An arginine stands between a methionine and a glutamate on one helix of this target, offering both a positive charge and a long stem that other side chains could lie against. The target is a winged helix DNA-binding domain-containing protein from unclassified Bdellovibrionales, possibly just one domain of it, and the binder is a 125-residue nanobody. All structures and binding effects described here are computed predictions, not measurements.

Target sequence: MGQMEFDRIIHQPVRTRIVAFLAKHGPTDYVTLRDQLGLSDGHMTTHMRELIGAEYVRFEKEFVDNKKPRTTYKLNATGRKRFAAYREVLKKLVEDRTNRRAEAV

Starting nanobody: QVQLQESGGGTVQPGGSLKLSCSAAPEISRKITAMGWFRQAPGQEREFVAGIRRYPGTTYYADSVKGRFTISRDNAMNAVYLQMNSVKAEDTAVYYCAAEVLDFYGPEPVREVYWGQGTQVTVSS

Predicted starting complex, target first:
């Protein structure tokens, strides 16, 4: 993966928000994730499909308080690594822009 | 309704080459996460031959075909291809295209596998 190349799976507004949320909060069920991010069901399923298809996210059944199992989503090890790399690309881009503007002024 | 359609099967001499194609119907193509090929000889179980993931495009091969077969795809059509080189008598089988699809039923993700009808490959002198 190149230093200045954006991960094309993560570099999409909705998918970035999903990945960032999962990285911060850990395993999260569909409804919580959708509602916290303010996503429609269509946006949620479309982008989750891309993340699961790329194997950045997986889904698992979890038992909570002896209730019926519910499906939760979490970042795989690959997804966490790719998001860390994605953050570094953004950081370098922002620093380069700041330096160029400071030099031009 | 046909969701996957194979083509390119036929008869080929040992050591020869053949290329199989499989096209996915538009209604499933956006949901496909992986495609591949399986084969079944008479009296045998269906066995994996080759697969390719939609992203990042990782390919997988059964040991029996490594170095001889190449799987590829056309992202624009969600089609998959199997280039069969240096074919052997034991490659004779019906070859099935398969596609893994990820659907959602409410909040529940469901993996489904669609199969083609199969295309006959016969290796004979």
């Amino acid at each position: 993966m190149g230093q200045m190349e954006f991960d094309r799976i993560i570099h999409q507004p909705v998918r970035t928000r999903i990945v960032a949320f999962l990285a911060k909060h850990g395993p999260t069920d569909y409804v919580t994730l959708r509602d916290q991010l303010g996503l429609s069901d269509g946006h949620m399923t479309t982008h989750m499909r891309e993340l699961i298809g790329a194997e950045y996210v997986r889904f698992e059944k979890e038992f909570v308080d002896n209730k019926k199992p519910r499906t939760t989503y979490k970042l795989n090890a690959t997804g966490r690594k790719r998001f860390a790399a994605y953050r570094e690309v953004l950081k370098k881009l922002v620093e380069d822009r700041t330096n160029r503007r400071a030099e031009a002024v | 309704q046909v969701q996957l359609q194979e083509s390119g099967g036929g008869t080929v001499q040992p050591g020869g080459s053949l290329k199989l194609s499989c096209s996915a119907a538009p209604e499933i193509s956006r949901k496909i996460t992986a495609m591949g090929w399986f084969r079944q000889a008479p009296g045998q179980e269906r066995e994996f031959v080759a697969g390719i993931r939609r992203y990042p495009g990782t390919t997988y091969y059964a040991d029996s075909v490594k170095g001889r077969f190449t799987i590829s795809r056309d992202n624009a059509m969600n089609a998959v291809y199997l280039q069969m080189n240096s074919v052997k008598a034991e490659d004779t089988a019906v070859y099935y295209c398969a596609a893994e699809v990820l659907d959602f039923y409410g909040p529940e993700p469901v993996r489904e596998v669609y199969w083609g009808q199969g295309t006959q490959v016969t290796v004979s002198s």

Numbering runs sequentially along each chain, with no antibody scheme. Each candidate is built on the running best and compared with it. At first that is the starting nanobody, which has no reliable placement on the target.

The first candidate is Y55S, in the binder's CDR2, where the original tyrosine has no trustworthy contacts. It seems from the prediction that this variant binds about as strongly as the running best. The new serine rests against the target's Ala54, but that small contact apparently adds little, so Tyr55 stays.

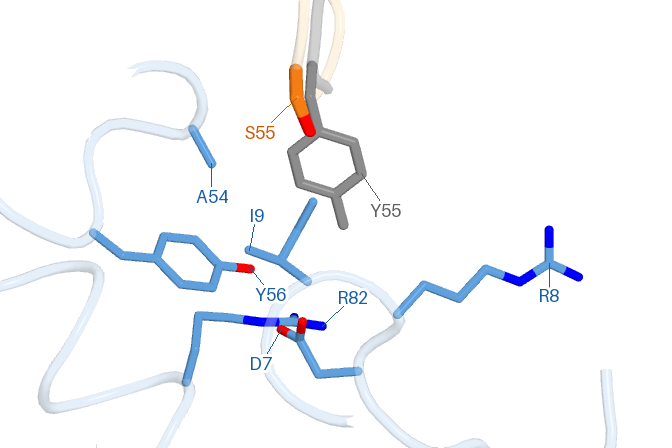
Y55S near the target's Ile9, Ala54 and Tyr56, with the old side chain gray, the new one orange and target residues blue. Here and below, any dashes link polar atoms that lie close in one sampled model; the text goes by what most predictions agree on, which may be fewer bonds.

P109I replaces a CDR3 proline, also without known partners, with a branched hydrophobic residue. So here's the deal with this variant: it is predicted to bind about the same. Its position on the target remains uncertain, and the proline is kept.

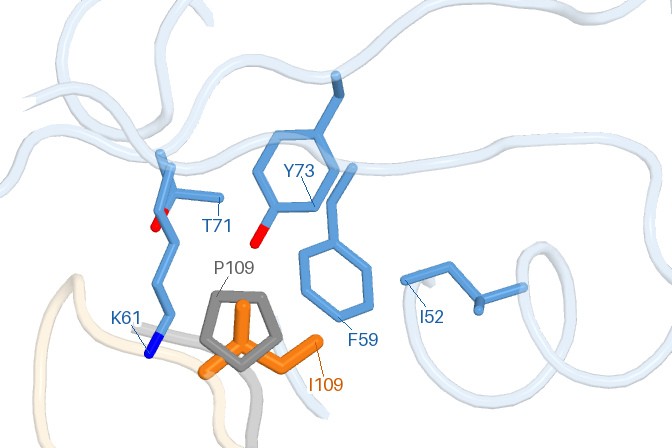
P109I with the target's Ile52, Phe59, Thr71 and Tyr73.

L102E puts a negative charge in CDR3, in place of a leucine whose contacts are unresolved. After L102E, the binder is expected to hold on more loosely than the running best does. No dependable pose emerges, so losing hydrophobic surface is only a guess at the cause.

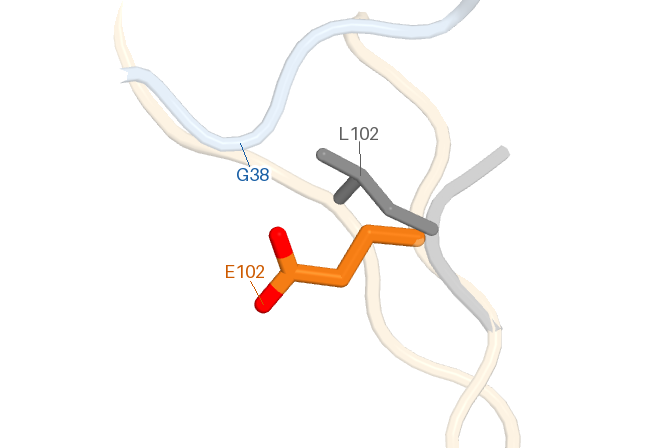
L102E near the target's Gly38, with the old binder laid onto the new pose.

L102F gives the same unplaced leucine an aromatic substitute. Modelled binding is diminished by it. Again there are no reliable contacts to read, though hydrophobic character alone is evidently not enough at this position.

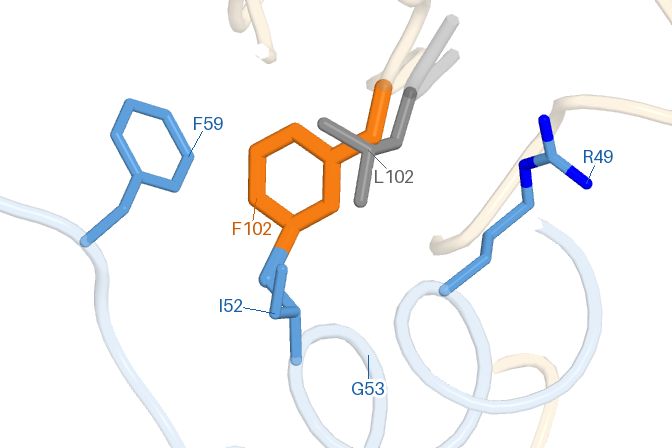
L102F with the target's Arg49, Ile52, Gly53 and Phe59.

K31D reverses a charge in CDR1, where the binder's lysine has no established partner. Predicted call: reduces binding. The variant finds no convincing position on the target, which leaves the drop unexplained, and Lys31 stays.

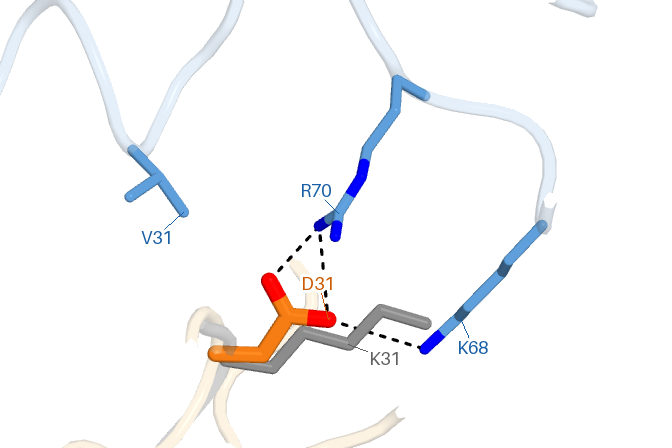
K31D near the target's Val31, Lys68 and Arg70, with the old binder laid onto the new pose.

F104L trades a CDR3 phenylalanine, its contacts likewise unknown, for a smaller aliphatic side chain. As a result, computed affinity decreases. The pose is still unsettled, but one possibility is that this position benefits from a broad ring.

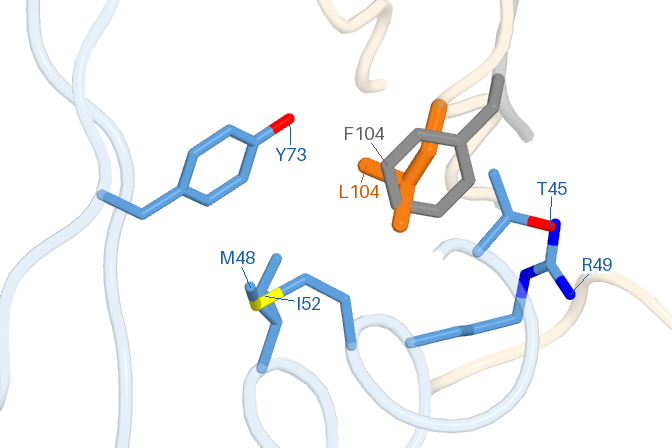
F104L with the target's Thr45, Met48, Arg49, Ile52 and Tyr73.

L102W returns to the binder's unplaced Leu102 with the largest aromatic side chain. It seems that this variant binds less strongly than the running best in the model, and it too lacks a firm pose. Leucine has now outdone an acid and two aromatics, which suggests a preference for a moderately sized aliphatic residue.

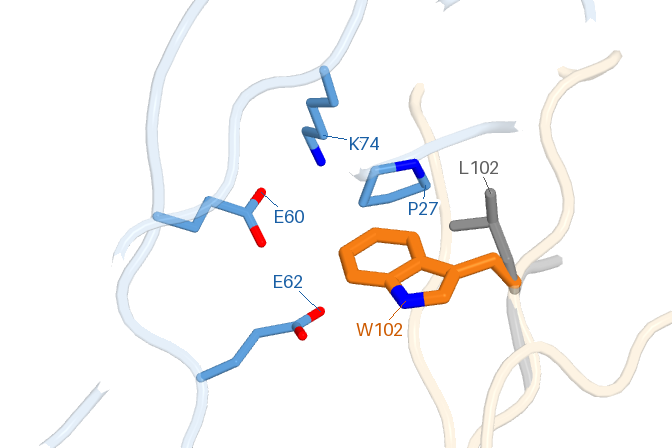
L102W near the target's Pro27, Glu60, Glu62 and Lys74, with the old binder laid onto the new pose.

G106A adds a methyl group to a CDR3 glycine with no assigned contacts. The deal with this one is that it is predicted to bind worse. No credible interface shows why. Glycine allows backbone angles that are costly for alanine, and the loop may need that freedom.

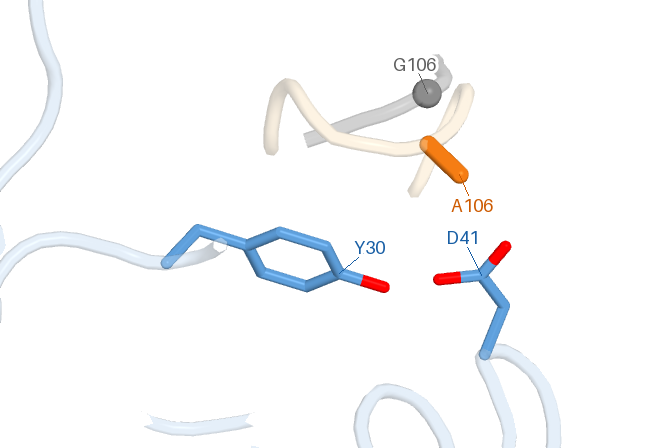
G106A with the target's Tyr30 and Asp41.

F104N swaps the binder's still unplaced Phe104 for a small polar amide. After this replacement, the modelled grip is looser than that of the running best. The pose stays uncertain, although the result agrees with F104L in that shrinking this side chain seems to cost something.

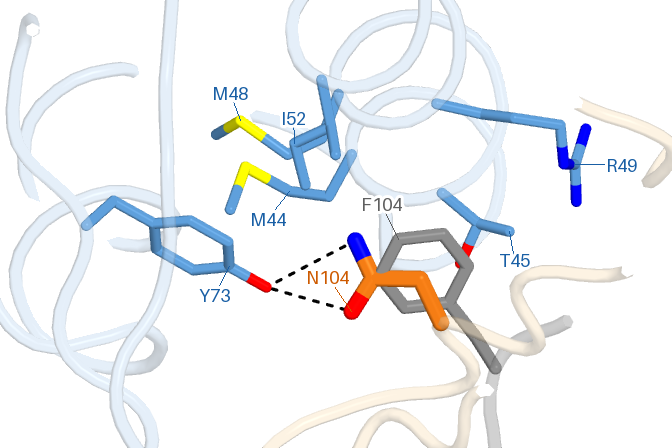
F104N with the target's Met44, Thr45, Met48, Arg49, Ile52 and Tyr73.

F104W turns the same phenylalanine, with no known partners, into tryptophan. Predicted binding is greatly enhanced, and this becomes the running best.

The nanobody now has a well-defined pose. Its Trp104 lies against the target's Tyr30, Thr45, Met48, Arg49 and Ile52 and makes a hydrogen bond to Tyr73. The likely explanation is that the indole covers this largely hydrophobic patch more fully than phenylalanine, leucine or asparagine can. It also carries a ring NH for hydrogen bonding, which phenylalanine lacks. Asparagine can donate hydrogen bonds too, so polarity without the large ring does not appear sufficient.

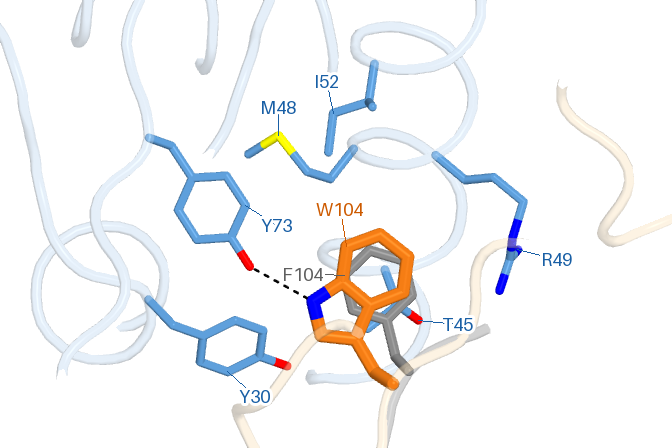
F104W with the target's Tyr30, Thr45, Met48, Arg49, Ile52 and Tyr73.

P109K is made on the F104W design, where the binder's Pro109 sits against the target's Phe59 and Thr71, both on strands. Predicted call: sharply reduces binding. The defined pose is lost, and the replacement is dropped. A flexible, charged lysine is probably a poor substitute for a compact ring beside Phe59. Isoleucine was neutral here earlier, which would fit a nonpolar preference, but that comparison had no settled interface to disturb.

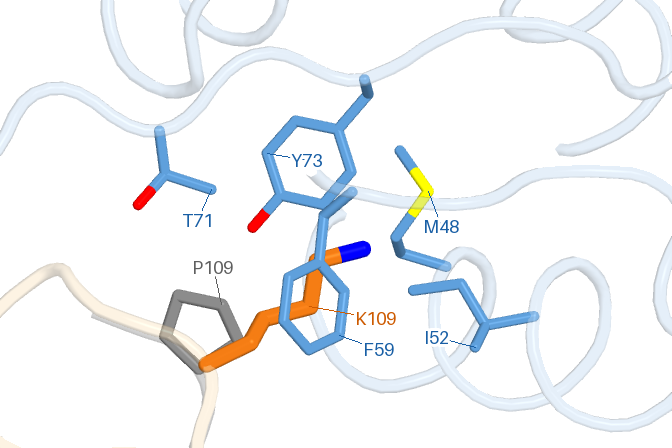
P109K with the target's Phe59, Thr71 and Tyr73, the variant laid onto the earlier design's pose.

K31S shortens the binder's Lys31, which only grazes the target's Arg49. As a result, expected affinity falls steeply, so the lysine is retained. The variant can no longer be placed reliably. Such a faint contact does not explain so large a loss, and the lysine may also help shape the binder's loops.

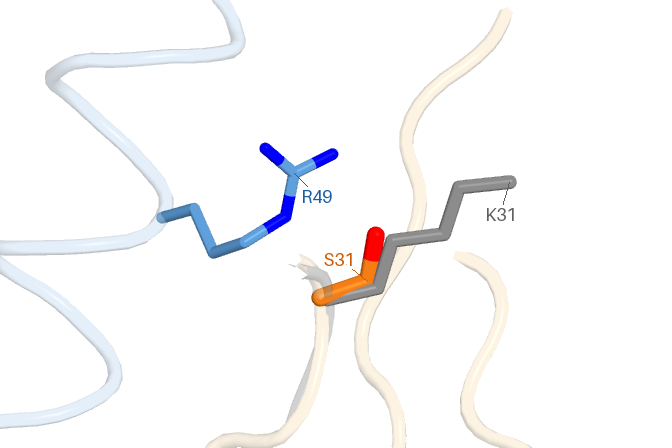
K31S beside the target's Arg49, the variant laid onto the earlier design's pose.

P107Y replaces a CDR3 proline that leans on the target's Tyr30. It seems that this variant binds more strongly than the running best, as modelled, and it is carried forward. The tyrosine keeps the Tyr30 contact, reaches Val31 and forms a hydrogen bond with the target's Arg34. Its ring probably extends the packing along this helix, while its hydroxyl suits the polar surroundings of an arginine.

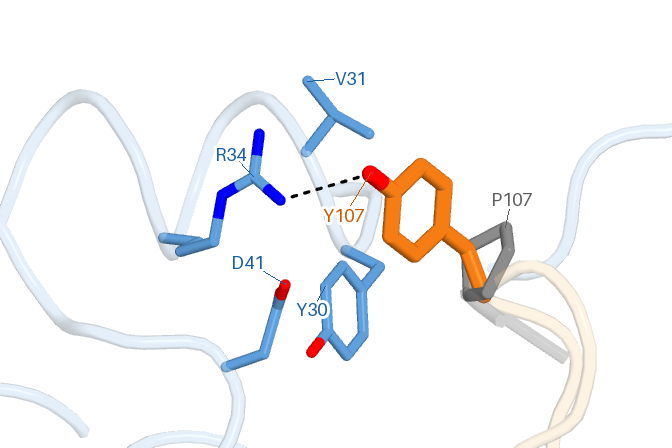
P107Y with the target's Tyr30, Val31, Arg34 and Asp41.

K31D comes up again, now on F104W+P107Y, where the binder's Lys31 lies against the target's Arg49. Here's the deal this time: it is predicted to bind far worse, and it is not kept. No reliable pose survives. An aspartate next to an arginine looks attractive on charge alone, yet both aspartate and neutral serine do poorly here. Both are short, so what counts may be lysine's long stem, whether for packing or for supporting the loop.

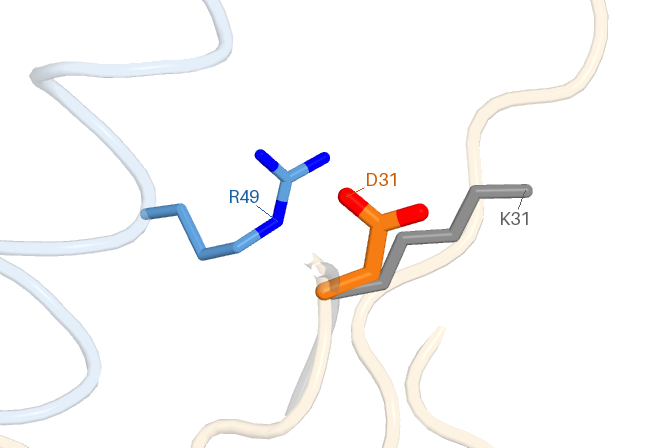
K31D beside the target's Arg49, the variant laid onto the earlier design's pose.

W104D puts a small acid in place of the binder's tryptophan, which contacts the target's Tyr30, Thr45, Met48, Arg49 and Ile52 and hydrogen-bonds to Tyr73. After W104D, the binder is expected to hold on far more loosely than the running best does, so Trp104 stays. The pose becomes undefined. Aspartate presumably leaves the patch uncovered and brings a charge close to Met48 and Ile52, a cost that any attraction to Arg49 fails to repay.

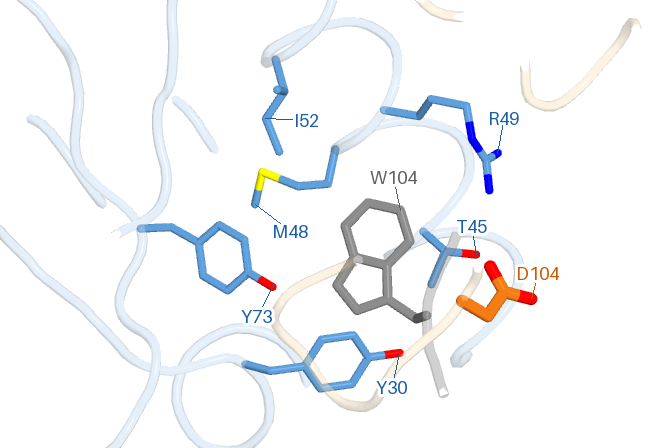
W104D with the target's Tyr30, Thr45, Met48, Arg49, Ile52 and Tyr73, the variant laid onto the earlier design's pose.

P56T changes a CDR2 proline that just brushes the target's Ala54. Computed binding is enhanced by it, making this the running best. The threonine settles properly against Ala54, while the binder's neighboring Tyr55 loses its contact with the target's Ile9. Removing the proline's backbone constraint may let CDR2 sit more comfortably at the end of the helix, enough to outweigh that loss.

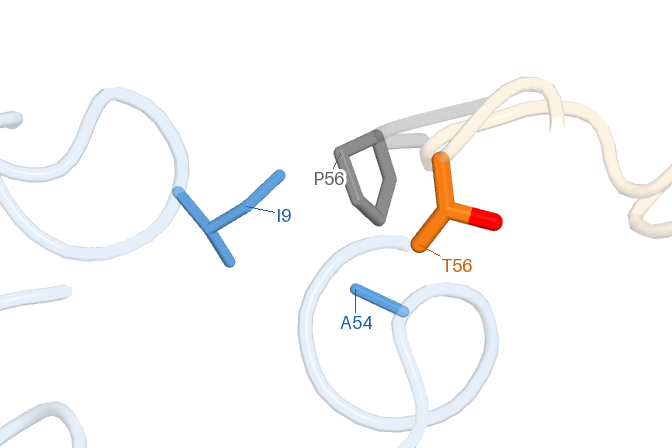
P56T with the target's Ile9 and Ala54.

The best design overall is P56T+F104W+P107Y, with a confidently modelled interface and far stronger predicted binding than the start.

Final nanobody: QVQLQESGGGTVQPGGSLKLSCSAAPEISRKITAMGWFRQAPGQEREFVAGIRRYTGTTYYADSVKGRFTISRDNAMNAVYLQMNSVKAEDTAVYYCAAEVLDWYGYEPVREVYWGQGTQVTVSS

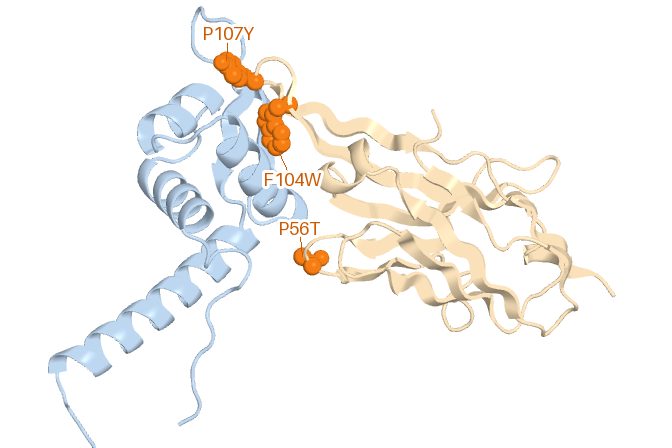
The final complex, with the target pale blue, the binder pale orange and the P56T, F104W and P107Y side chains as orange spheres.

So what does this target want? Above all, the predictions favor tryptophan at binder position 104, covering the patch around the target's Met48 and Ile52 and hydrogen-bonding to Tyr73. They also favor tyrosine at 107, reaching the target's Tyr30, Val31 and Arg34, and threonine over proline at 56, against Ala54.

The target's Arg49 is the hub of the modelled interface. The binder's Asp103 forms a salt bridge with it, Leu102 offers a backbone hydrogen bond, and Lys31, Thr33, Tyr55 and Trp104 lie against it. The target's Phe59 is covered by the binder's Leu102, Pro109 and Arg111. Elsewhere, the binder's Arg53 pairs with the target's Glu55 and bonds to the backbone of Gly53, and the binder's Glu108 hydrogen-bonds to Thr71. Positions 33, 53, 103, 108 and 111 were never varied, so their importance is inferred from the structure alone.

The predictions argue against smaller side chains at binder position 104, short ones at 31 and lysine at 109. They also favor keeping leucine at 102 and glycine at 106, though those were tested only before a pose was established. Finally, they give no support to adding an acid just because Arg49 is close, since the acids tried at 31, 102 and 104 all lowered predicted binding.